# Redesigning a minibinder against IscR

The surface this binder covers on IscR, a helix-turn-helix transcriptional regulator from Bacillota, joins a helix rich in positive charge to nearby strands and a glycine-rich loop. All structures and binding changes here are computed predictions, unconfirmed by measurement.

The target sequence: MHMKTGVEQSVYALVLLNMLPDKAVLPGEAISQQLGTSVTYFQKLLRKLVTADIITSVPGIKGGFRLKKKPEDIRVYDVYLAVEGQQSLYSSNGILVDLLDLEKEESCCLLSDLMEEAESSWKAVLKRETIASLSEEMCGERFKDKVAALEEWINNKMVI

The 92-residue starting binder: NYYSQLPPEYRQELKYYAKRYQQAEEEGDEELSNEQFERFYNVLVQGAQFYQQQYQQAQQQGDEERMEETLEQMLYMKYMAEYDFDFEEILQ

Predicted structure:
């Protein structure tokens, strides 16, 4: 399995939105500029997040985006699904059937159970982490001065 | 929906890019998907800019009816671009 850049950008966009005070929104263009991505590509990501009910859009000249779900209810796995959809790590090609010349009723794949376990373990890691837990880690002592600068940027760009 | 309120030439162009975007997503063609989404989005942005200019001209002329019409079209396109469009609804 491979986590594409759009998932990373979406996760950190949600971390930014989690820093907003109540009722505030961030314009999509402001978020894309801060993340260093193109406005049009980022609008595609935002639409996928809206469709998945992770964020909501507020229309109008003072419009923008904010979290719809609580940050503790947004798993990294939920963001991955919204952006990339269902993915499968492994699909059998029938090599064992050919190797052993198996009959129809003997058909099997020894790797399927192994690869399903690997996939489930990978998903379980992503299901443990939330936007809340990532936000708490980012806002810890390690990045204190950097986060203060980011909070100032948010205050300058947010719309109430 | 806002799509149905747009002039036919805009609706035709948006529908064309929406079809190509949906097809690219189904085929897993990320490059084409991004390109078609960008073209779709830019139609809305450029259309909103066009109607903003028409609104300013109508305002200078004191043409209240044209001001209302152009403002309405500008807001439909801007609102779709920033807030609300549904490809399934457009492709019905």

The binder's second helix lies against target Thr40, Gln43 and Lys44, while the end of its third helix approaches target Arg47 and Pro59. Every replacement is made in the binder, and each variant is built from and compared with the incumbent, the best design so far.

1. Is Tyr83 to Arg with Phe85 to Arg an improvement on the starting design? No, it is a predicted step backward. Tyr83 rests on target Val58 and Pro59, and Phe85 on target Arg47, whereas the variant cannot be placed reliably. Extra positive charge may be unwelcome here, though neither replacement is tested alone.

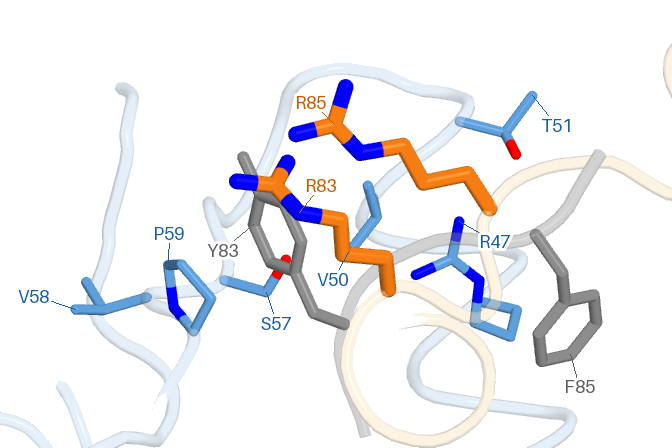
Tyr83 and Phe85 to Arg, overlaid on the earlier pose near target Arg47 and Pro59, with old side chains gray, new ones orange and target residues blue. Only one of the repeated predictions is pictured each time, with dashes for its possible hydrogen bonds; only those that persist from model to model count as bonds in the text.

2. Suppose Phe37 becomes Gln: what happens to binding? It is predicted to weaken. The ring lies against target Gln43 and Lys44, and with glutamine the binder's position becomes uncertain. A polar amide is probably a poor cover for the carbon stretches of those side chains.

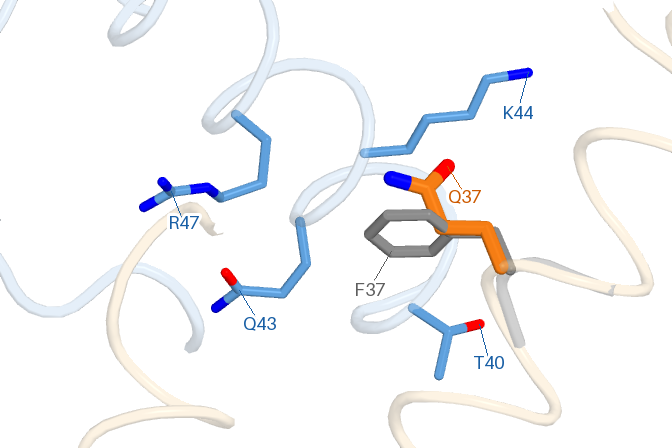
Phe37 to Gln, overlaid on the earlier pose near target Gln43 and Lys44.

3. True or false: Tyr83 to Phe with Phe85 to Leu favors binding. True, by a large predicted margin, and this becomes the incumbent. Phe83 keeps the backbone hydrogen bond to target Ser57 and settles against target Pro59, Gly60, Gly63 and Gly64. Leu85 meets that proline too. Both positions let go of target Arg47, which binder Asp84 now touches. Nonpolar side chains plausibly suit this loop, but the credit belongs to the pair.

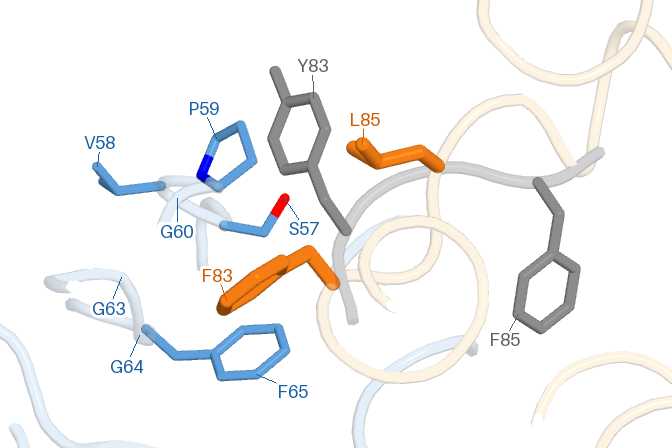
Tyr83 to Phe and Phe85 to Leu beside target Ser57, Pro59 and Gly60.

4. If you try Phe87 to Trp, what should you anticipate? A predicted improvement, which is carried forward. Both rings lie against target Arg47, and binder Phe37 now reaches it as well. The broader indole may offer a better face for the arginine's flat, charged tip.

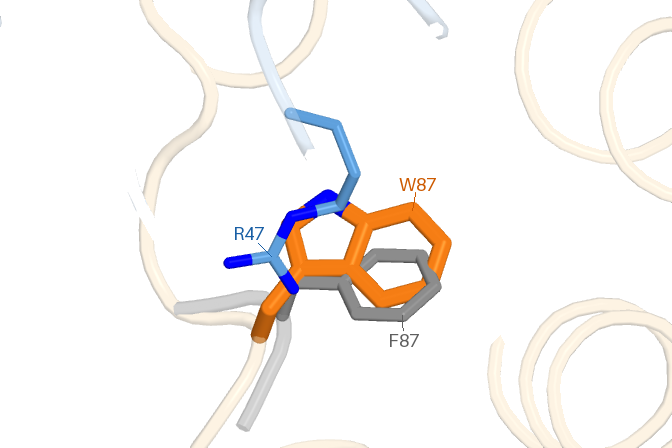
Phe87 to Trp beside target Arg47.

5. Does Asp84 to Gly make a better or a worse binder? A better one in the prediction, so glycine stays. It gives up a salt bridge and only grazes target Arg47, but the backbones of binder Met80 and Ala81 now hydrogen-bond to that arginine. Binder Phe37 gains target Thr40, while Phe83 loses target Gly64. Removing the side chain may let the arginine reach the helix end.

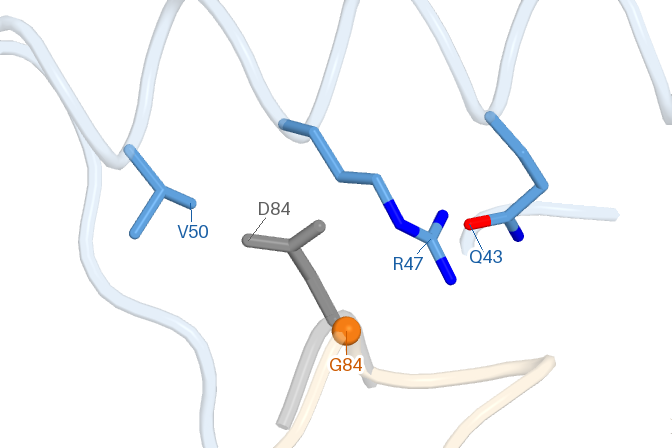
Asp84 to Gly near target Gln43 and Arg47.

6. Is Leu85 to Glu an improvement over the incumbent? No, it is a large predicted step backward. Leucine touches target Pro59, and glutamate leaves no dependable binding arrangement. A carboxylate is probably a poor partner for proline's nonpolar ring.

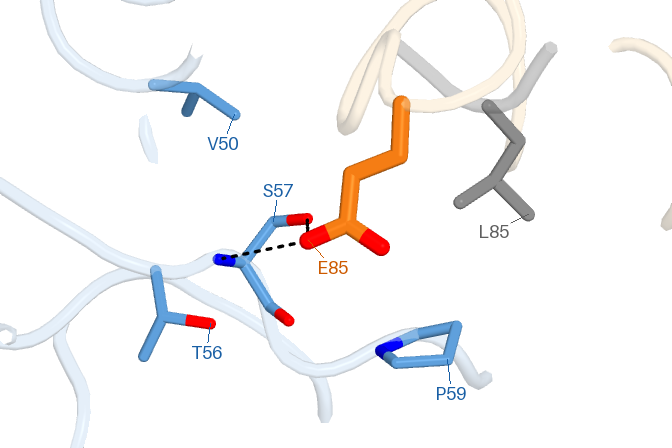
Leu85 to Glu near target Ser57 and Pro59.

7. Suppose Tyr41 to Gln and Glu88 to Tyr arrive together: what happens? Predicted binding weakens sharply. Gln41 still touches target Thr40 and swaps ring contact with target Gln43 for a hydrogen bond, while Tyr88 loses the bond to target Thr51 and finds no lasting partner. Target Arg47 gains binder Tyr21 but loses Phe37, Met80 and Ala81. Either replacement could be responsible.

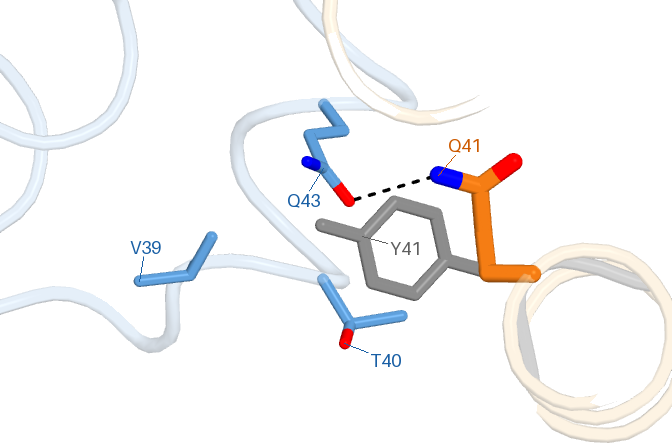
Tyr41 to Gln beside target Thr40 and Gln43.

8. True or false: Glu30 to Gln favors binding. False; it is predicted to disfavor binding strongly. A salt bridge with target Lys4 gives way to a hydrogen bond with target Lys44, and binder Glu88 loses target Thr51. The amide is similar in size, so the missing charge is the likely cause.

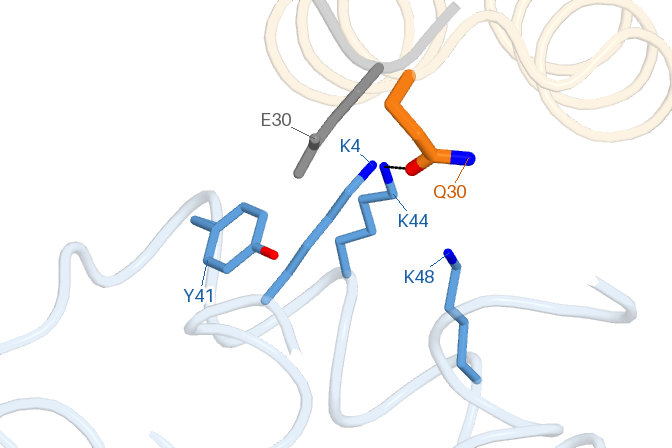
Glu30 to Gln near target Lys4 and Lys44.

9. What would you anticipate from Tyr41 to Phe? A steep predicted decline. Either ring touches target Thr40 and Gln43, although binder Phe37 now loses target Thr40 and binder Glu88 loses target Thr51. The hydroxyl seems to matter, but the contacts do not show why.

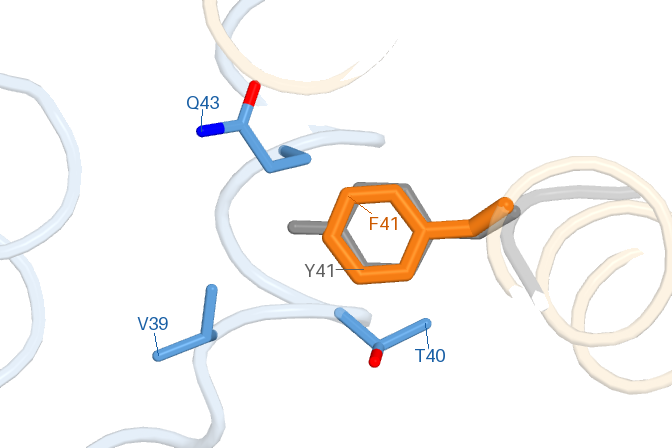
Tyr41 to Phe beside target Thr40 and Gln43.

10. Does Glu88 to Asn give a better or a worse binder? A much worse one, as modelled. The hydrogen bond moves from target Thr51 to target Arg47, which loses binder Phe37 and Met80. The shorter, neutral side chain may fall short of the threonine and disturb the arginine's other partners.

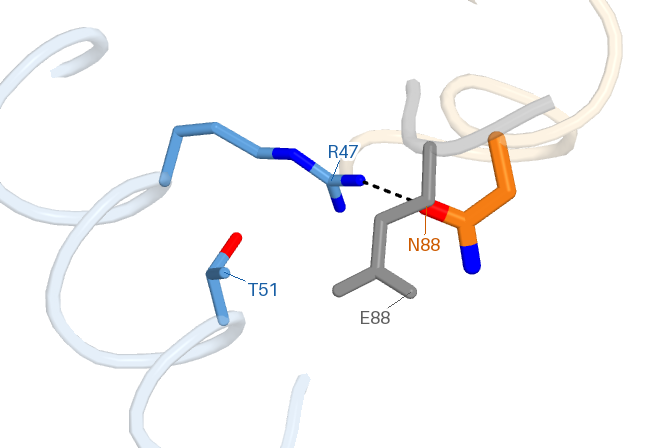
Glu88 to Asn near target Arg47 and Thr51.

11. Is Glu30 to Ala with Tyr41 to Gln an improvement? No, the prediction is a big step backward. Gone are the charge that pairs with target Lys4 and the ring covering target Thr40 and Gln43, and no reliable complex emerges. This fits the earlier losses at both positions without separating their effects.

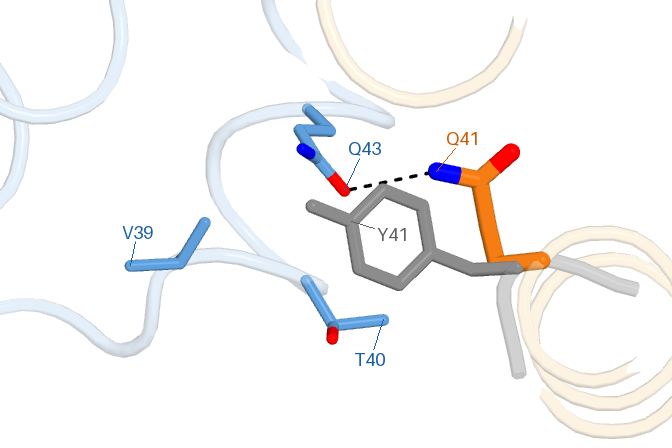
Tyr41 to Gln near target Val39, Thr40 and Gln43.

12. Suppose Tyr79 becomes His and Trp87 becomes Asp: how does binding respond? It is expected to weaken greatly. Tyr79 touches target Gly60 and Trp87 covers target Arg47, but the variant's placement is uncertain. An opposite charge does not assure a gain near that arginine, though the histidine could share the blame.

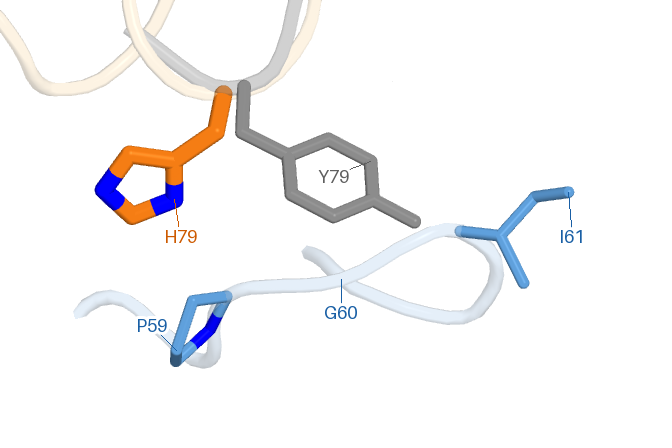
Tyr79 to His near target Pro59, Gly60 and Ile61.

13. True or false: Phe83 to Leu favors binding. False; predicted binding falls steeply. Leucine touches target Ser57, Pro59, Gly64 and Phe65, but leaves target Gly60 and Gly63 and drops the backbone bond to the serine. Binder Met80, Ala81 and Leu85 also lose their contacts. A flat ring probably fits the glycine loop better than a branched chain.

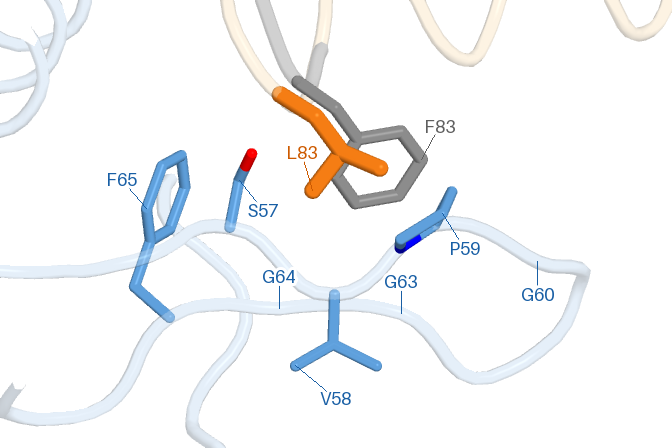
Phe83 to Leu beside target Ser57, Pro59, Gly64 and Phe65.

14. If you try Phe83 to Tyr, what should you expect? A predicted decline. Tyrosine stays against target Pro59 and hydrogen-bonds to the backbone of target Gly60 and Gly63, but the bond to target Ser57 disappears. Accommodating the hydroxyl may shift the residue, costing more than the new bonds repay.

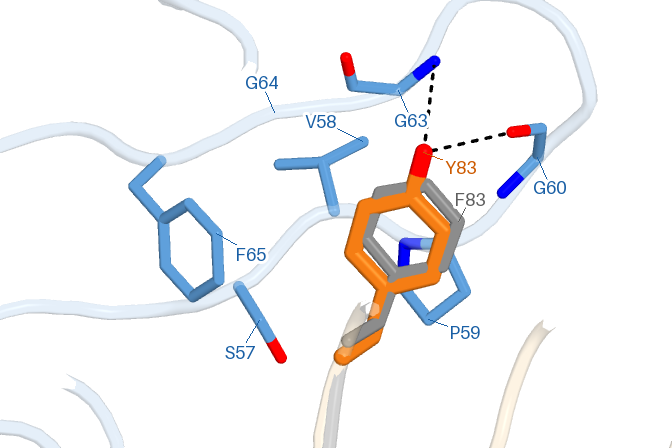
Phe83 to Tyr beside target Pro59, Gly60 and Gly63.

15. Does Glu82 to Leu with Trp87 to Phe make the binder better or worse? Far worse, by prediction. Position 82 loses its backbone bond to target Gln43 and only brushes target Glu29, Gln43 and Phe65. Phe87 still meets target Arg47, but binder Met80 and Ala81 no longer do. Undoing the earlier tryptophan gain probably contributes, while leucine's share is unknown.

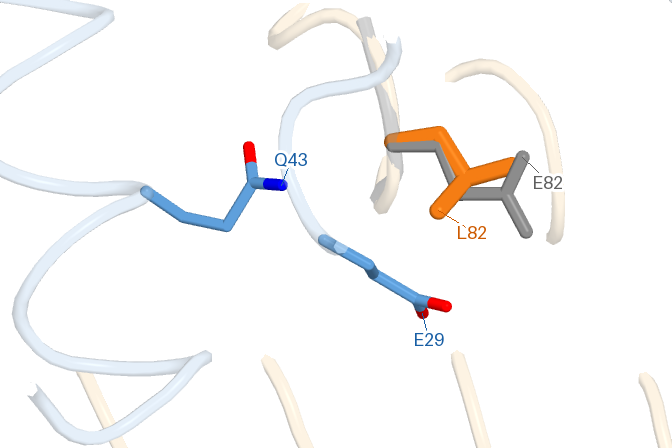
Glu82 to Leu near target Glu29 and Gln43.

16. Is Phe37 to Thr an improvement over the incumbent? No, it is a major predicted setback. The ring spans target Thr40, Gln43, Lys44 and Arg47, and with threonine the binder has no clear placement. As with glutamine, a smaller polar side chain seems unable to cover this patch.

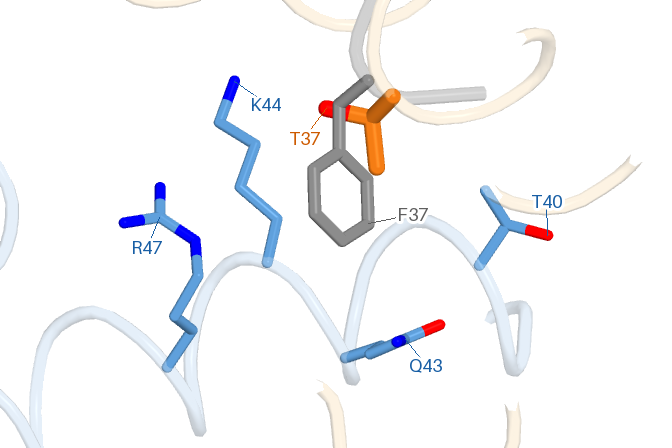
Phe37 to Thr near target Thr40, Gln43, Lys44 and Arg47.

17. Suppose Leu85 becomes Ile: what happens to binding? It is predicted to weaken severely. Leucine rests on target Pro59, yet its equally nonpolar isomer yields no trustworthy complex. Branching next to the backbone may strain the binder's loop, though the contacts cannot establish that.

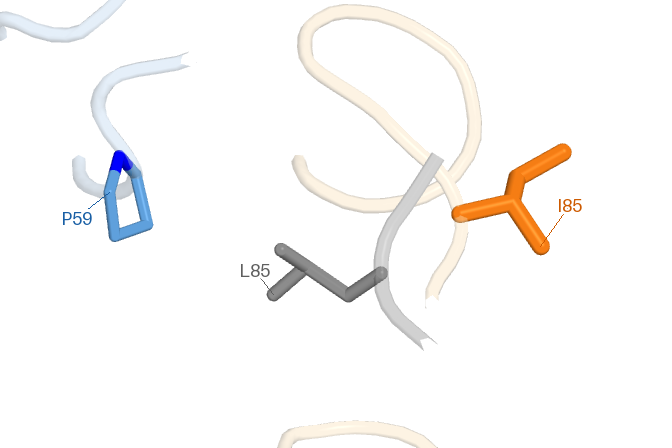
Leu85 to Ile beside target Pro59.

18. True or false: Phe40 to Tyr with Trp87 to His favors binding. False; it is predicted to disfavor binding heavily. Binder Phe40 only skims target Arg47, and Tyr40 has no persistent contact. His87 still touches the arginine, perhaps with too small a face, but the two effects cannot be separated.

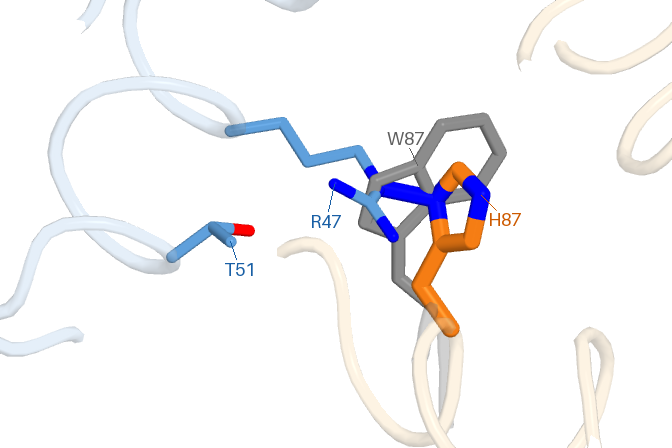
Trp87 to His near target Arg47 and Thr51.

The best design overall is variant 5, combining Tyr83 to Phe, Asp84 to Gly, Phe85 to Leu and Phe87 to Trp. It is predicted to bind far better than the start, with a confidently modelled interface.

Its sequence: NYYSQLPPEYRQELKYYAKRYQQAEEEGDEELSNEQFERFYNVLVQGAQFYQQQYQQAQQQGDEERMEETLEQMLYMKYMAEFGLDWEEILQ

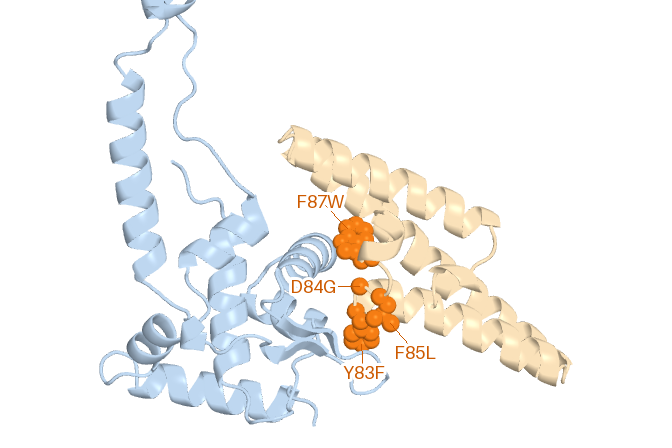
The final complex, with the target pale blue, the binder pale orange and side chains that differ from the start as orange spheres.

Along the target's helix, the predictions favor aromatic cover: binder Phe37 across Thr40, Gln43, Lys44 and Arg47, binder Tyr41 with its hydroxyl intact, and binder Trp87 against Arg47. They favor glycine at binder position 84, where it seems to give that arginine access to the binder's backbone. At the target's Pro59 loop, they prefer binder Phe83 and Leu85. They also favor keeping binder Glu30 for target Lys4 and binder Glu88 for target Thr51.

The changes they discourage are smaller polar residues at binder position 37, charge at 85 and neutral amides at 30 or 88. Even close substitutes, such as Phe41, Tyr83 and Ile85, are predicted to cost binding, and a new hydrogen bond need not repay the contacts it displaces.